User: The target is a DUF2087 domain-containing protein from Unaquatrovirus, possibly just one domain of it, and the binder is a nanobody.

Target: MYQNKIYRVTFLIKQLLEFRVIKKSDWEVFDMSPEMDNKTIMRDIAEIKRLMKDIYGYELVYNRNENHYELR

Starting design: QVQLQESGGGLVQAGGSLRLSCAASGNISSFFYVGWYRQAPGKERELVASIPFGDFTFYADSVKGRFTISRDNAKNTVYLQMNSLKPEDTAVYYCAARVRLRGRRPPRPRYPEEYWGQGTQVTVSS

Predicted starting complex, target first:
């Protein structure tokens, strides 16, 4: 199984910039489906949050009602 | 508002080849993400190949070097060329896509809609 972090994070950022939303299930796009490693997902979210703020000034926040992360 | 239709499945002997197609119709402007999945009887559905962005292609280890995913953006169609087929490749193959829709887009967060085809059977005999 190919688990390249650069390609994973690039896809997630691409979706986030276009649609403003990502969900934890989006990590399954890169064949993470049988192993839902929450530690990796939360680490990735923290890094993406920092990049969105530092590069674009966007805030990545969790929407509890929709159960997803969104850019504000 | 978007339909995906798979074709190209069938019965083939081990070592043979098949080419699957997935044509998108309806209110589609372009693919954002597209991939091929398969499900064998009694097993969970698994990713086979995808084009997550640009011309980058992603393959499951079990099919690397044998399968090739490609797309024709003008036709909103995705292909899976399957070579050196094995009995273990026997499954129903599905295409799935997240798409960009035609028309005005509101400037608010919205999760991209995901569409699935009905599936096409591939059977590889020994």

How does this design sit?

Advisor: All structures and binding outcomes here are computed, not measured. Nanobody numbering is sequential along the chain.

The binder's F32, Y33, P52 and F53 gather around the target's helical F11, with F56 on target Y7. From CDR3, R98 forms a salt bridge with target D26, R100 and R105 pair with target E18, and P109 through P112 lie along the target's F19 to K23 stretch.

User: What does F58->M in CDR2 do?

Advisor: Predicted binding is essentially unchanged. Methionine rests against the target's F30 as phenylalanine does, so this contact seems not to require a ring. The starting design remains the parent sequence.

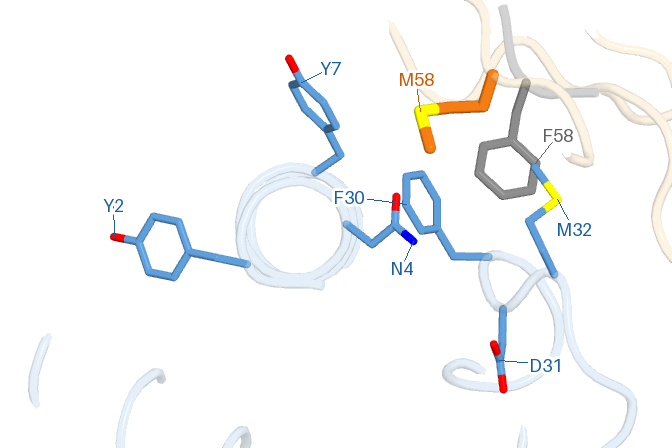
F58->M near target Y7 and F30, with the old side chain gray, the new one orange and target residues blue. Here and below, any dashes link polar atoms that lie close in one sampled model; a bond that most other predictions lack is treated as absent in the text.

User: What about F53->I in CDR2 with R105->L in CDR3?

Advisor: This mutant is predicted to bind worse. In the parent sequence, F53 lies against target Y7, T10, F11 and K14, while R105 makes a salt bridge and a hydrogen bond with target E18. The mutant cannot be placed reliably. Lost packing or lost charge pairing could be responsible, but the mutations are not separated.

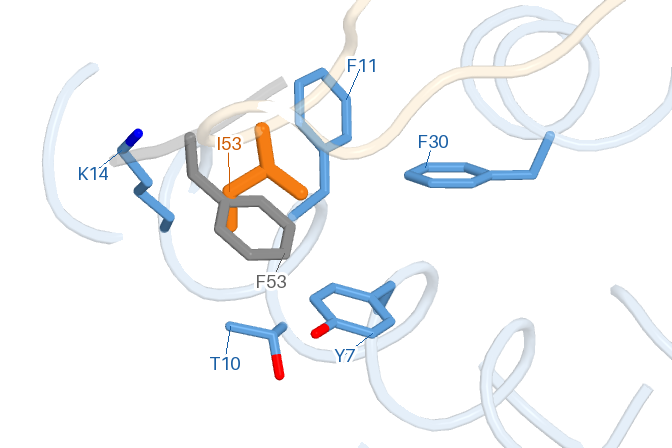
F53->I with target Y7, T10, F11 and K14.

User: And P52->Y in CDR2?

Advisor: It is predicted to be deleterious. Proline fits against the target's F11 and F30, and with tyrosine no dependable binding mode emerges. The larger side chain may crowd that space or alter the loop.

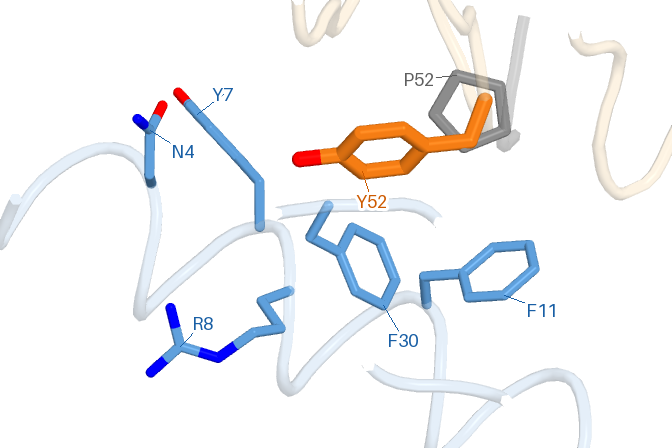
P52->Y with target Y7, F11 and F30.

User: How does F53->L fare?

Advisor: The mutation is predicted to be neutral. Leucine keeps target T10, F11 and K14 but loses Y7. Binder P52 gains a backbone hydrogen bond to target K14, while binder F58 leaves target F30, so gains and losses may cancel.

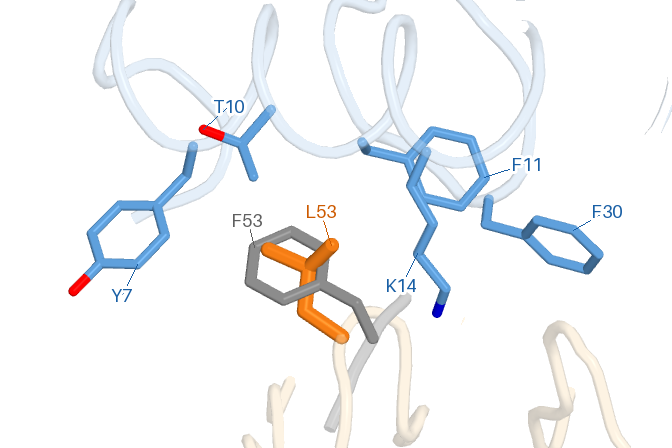
F53->L with target Y7, T10, F11 and K14.

User: And F53->Y?

Advisor: Predicted affinity stays about the same. Tyrosine also holds target T10, F11 and K14, trading Y7 for F30. This helix face apparently accepts several large, mostly nonpolar side chains. The parent sequence keeps F53.

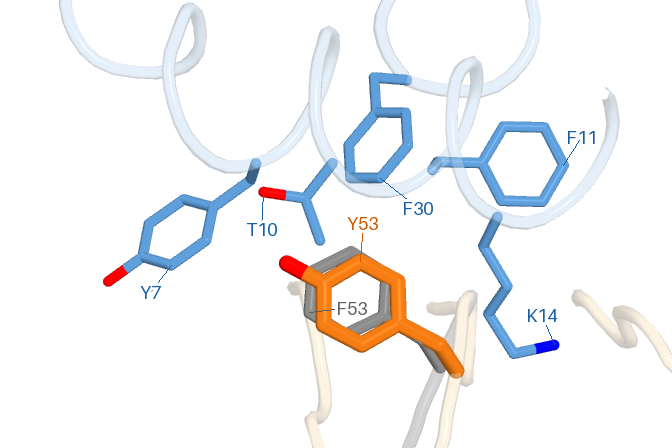
F53->Y with target T10, F11, K14 and F30.

User: What happens with Y111->R in CDR3?

Advisor: Predicted binding is reduced. Tyrosine sits against the target's V21, K23 and D26 and hydrogen bonds to D26. Arginine could in principle pair with that aspartate, yet the mutant's placement is uncertain. A flexible, charged chain may substitute poorly for a flat ring beside K23.

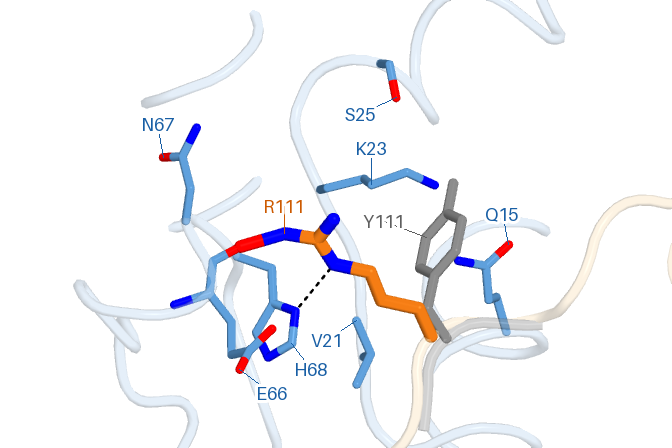
Y111->R with target V21, K23 and S25.

User: What about Y111->F?

Advisor: Predicted affinity is lower, again without a trustworthy pose. Phenylalanine lacks only the hydroxyl, which suggests that the hydrogen bond to target D26 matters.

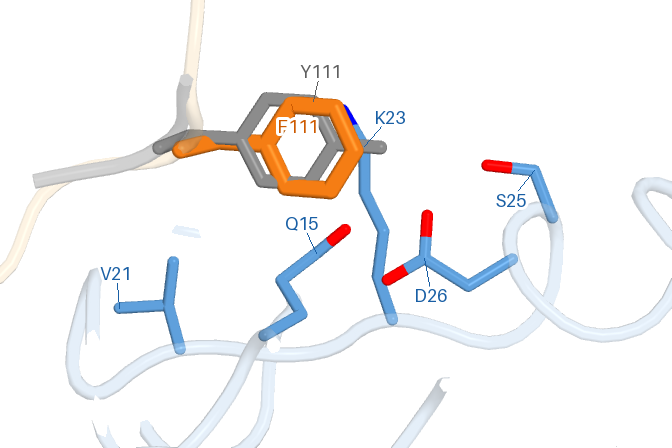
Y111->F with target V21, K23 and D26.

User: What does Y33->G in CDR1 do?

Advisor: The mutant is predicted to bind worse and has no well-defined position on the target. Tyrosine covers target F11 and V29. Glycine probably leaves that nonpolar surface bare and may loosen the loop.

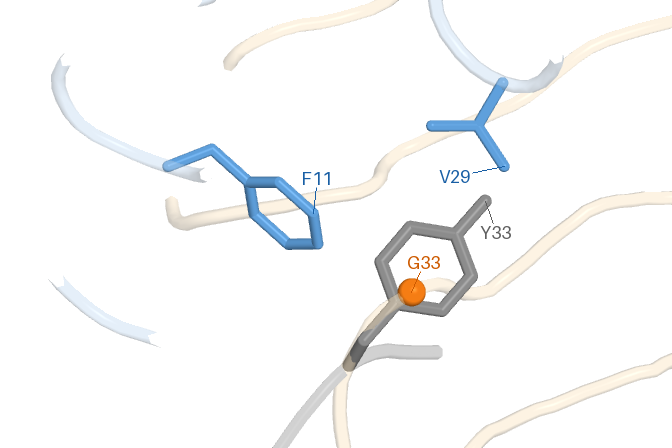
Y33->G with target F11 and V29.

User: And E114->L in CDR3?

Advisor: Predicted binding is improved, and this mutant becomes the parent sequence. Neither residue touches the target consistently here. Binder F58 even loses target F30, and binder R105 loses its hydrogen bond to the backbone of target E18. The contacts do not explain the gain, though shedding a negative charge near the nonpolar target V29 might help.

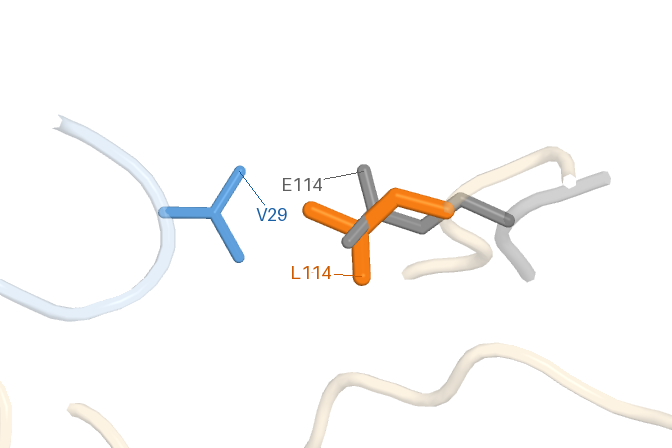
E114->L with target V29.

User: How about Y33->I together with F58->M?

Advisor: The pair is predicted to be beneficial, and both join the parent sequence. I33 keeps target F11 and exchanges V29 for F30, while M58 reaches target M1, where F58 has no stable partner. In the binder's framework, Y37 now lies against target F30 and hydrogen bonds to its backbone, and L47 meets target M1. Binder P52 loses target F11, and binder R110 loses its backbone hydrogen bond with target F19.

The smaller isoleucine may let the framework approach. However, F58->M alone, neutral on the starting design, is untested on this background, so neither mutation can take sole credit.

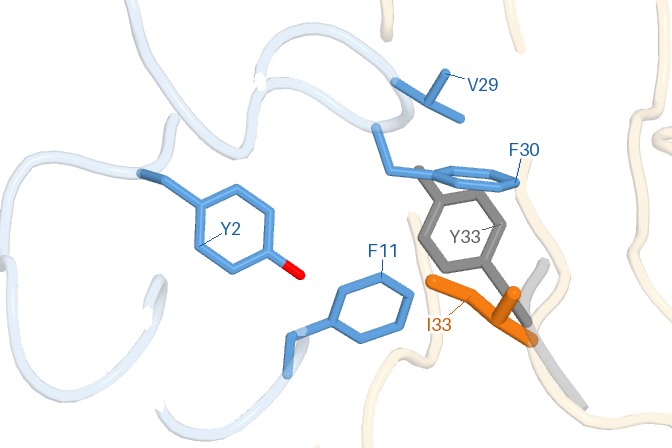
Y33->I with target F11, V29 and F30.

User: What does R108->P in CDR3 do?

Advisor: Predicted affinity is much lower, and no reliable pose is found. The backbone of R108 hydrogen bonds to target R20. Proline has no amide hydrogen and restricts backbone angles, so it may disturb that bond or the loop's shape.

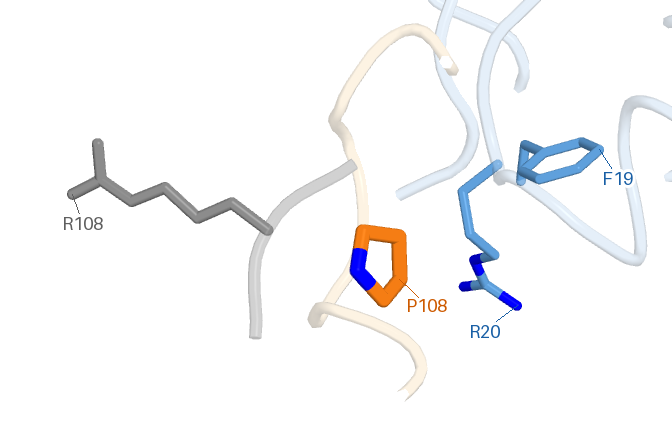
R108->P with target F19 and R20.

User: And Y111->H?

Advisor: Predicted binding is sharply reduced. Histidine nevertheless keeps target V21, K23 and the D26 hydrogen bond, and adds I22. Binder R105 regains its bond to the backbone of target E18, while binder R98 loses its hydrogen bond to target Q15. These shifts do not readily explain so large a drop, but a ring that bonds to D26 appears insufficient by itself.

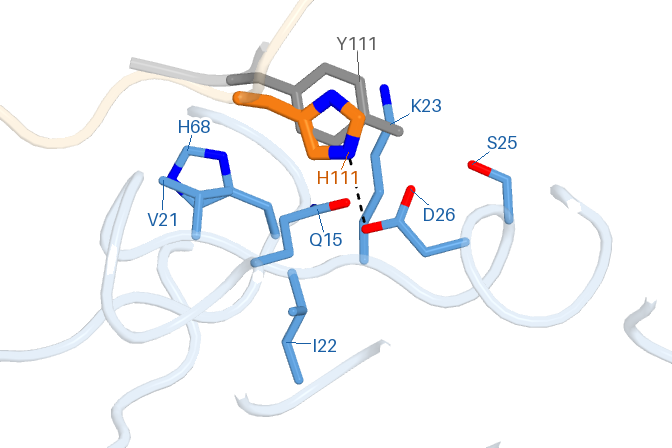
Y111->H with target V21, I22, K23 and D26.

User: What about R98->Y in CDR3?

Advisor: It is predicted to be strongly deleterious. Arginine hydrogen bonds to target Q15 and pairs with target D26, whereas the mutant cannot be positioned with confidence. Tyrosine cannot form the salt bridge, and its rigid ring may fit poorly.

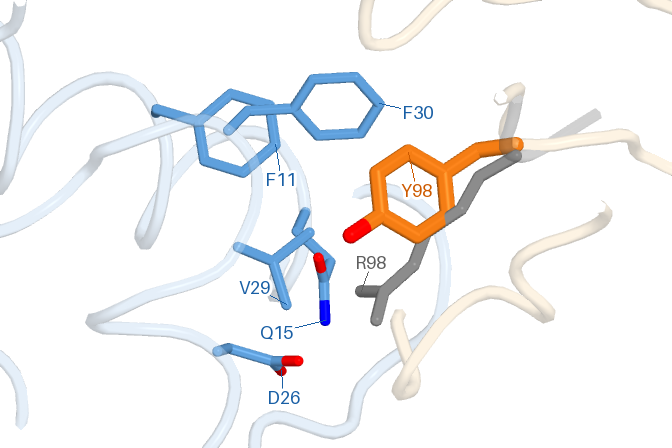
R98->Y laid onto the earlier design's pose, with target Q15 and D26.

User: How does V34->I in CDR1 fare?

Advisor: This mutant is predicted to bind far worse. Valine only grazes target F30, isoleucine makes no lasting target contact, and binder L47 picks up target M32. That hardly accounts for the loss. The extra methyl group might disturb the nanobody's own packing.

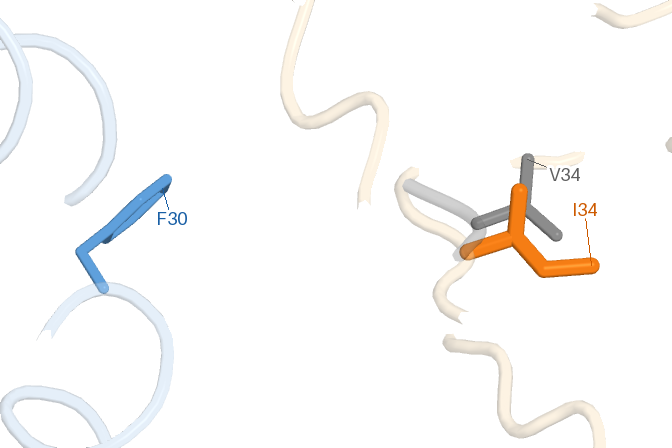
V34->I with target F30.

User: And F32->Q in CDR1 with A96->F in CDR3?

Advisor: Predicted binding is greatly reduced, with no convincing pose. F32 nestles among target F11, K14, Q15, E18 and F19, and A96 just brushes target F30. Polar glutamine may fill the first site poorly, or phenylalanine may crowd the second. Their effects cannot be told apart.

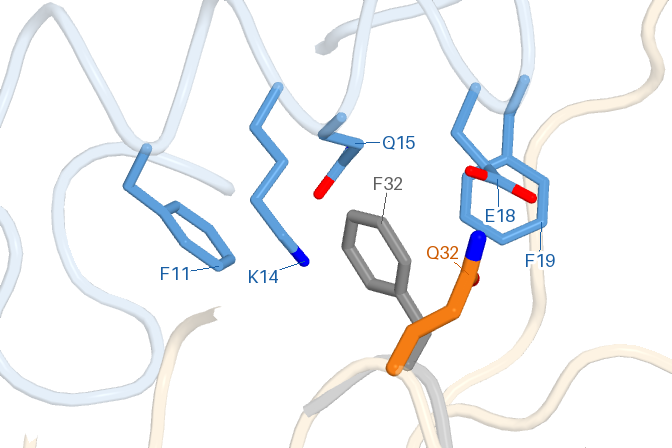
F32->Q laid onto the earlier design's pose, with target F11, K14, Q15, E18 and F19.

User: What does R98->K do?

Advisor: Predicted affinity is higher, and K98 enters the parent sequence. Lysine keeps both the hydrogen bond to target Q15 and the salt bridge with target D26. The contacts therefore leave the gain unexplained, although the smaller charged tip may fit more easily.

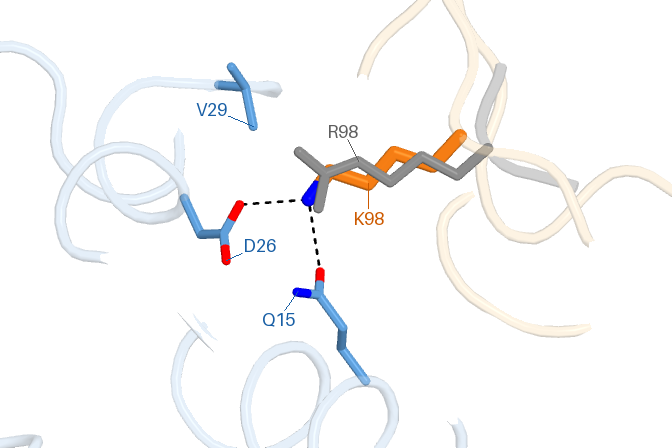
R98->K with target Q15, D26 and V29.

User: Which design is best overall?

Advisor: The one carrying Y33->I, F58->M, R98->K and E114->L. It is predicted to bind far better than the starting design, with moderate confidence in the modelled interface.

Final design: QVQLQESGGGLVQAGGSLRLSCAASGNISSFFIVGWYRQAPGKERELVASIPFGDFTMYADSVKGRFTISRDNAKNTVYLQMNSLKPEDTAVYYCAAKVRLRGRRPPRPRYPELYWGQGTQVTVSS

Here the binder's L114 rests on target V29 and F30, M58 on target Y2, and L47 on target F30 and D31. Binder R110 again has its backbone bond with target F19.

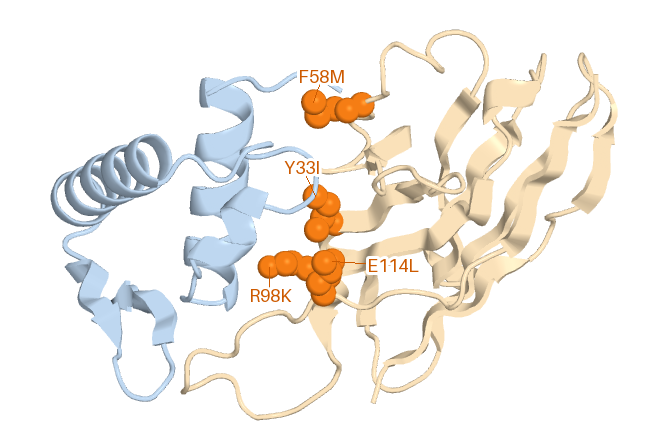
The final complex, with the target pale blue, the binder pale orange and side chains that differ from the start as orange spheres.

User: So what does this target want from a binder?

Advisor: The predictions favor nonpolar cover over the target's F11, V29 and F30, supplied by binder F32, I33, Y37, L47 and L114. Binder position 53 accepts phenylalanine, leucine or tyrosine against the helix. At the target's D26, they favor a positive side chain at binder position 98, preferably lysine, and tyrosine specifically at 111. Binder R100 pairs with target E18 throughout, though its importance is untested.

They disfavor glycine at binder position 33, tyrosine at 52 or 98, isoleucine at 34, proline at 108, and arginine, phenylalanine or histidine at 111. The pairs F53->I with R105->L and F32->Q with A96->F are also predicted to be deleterious.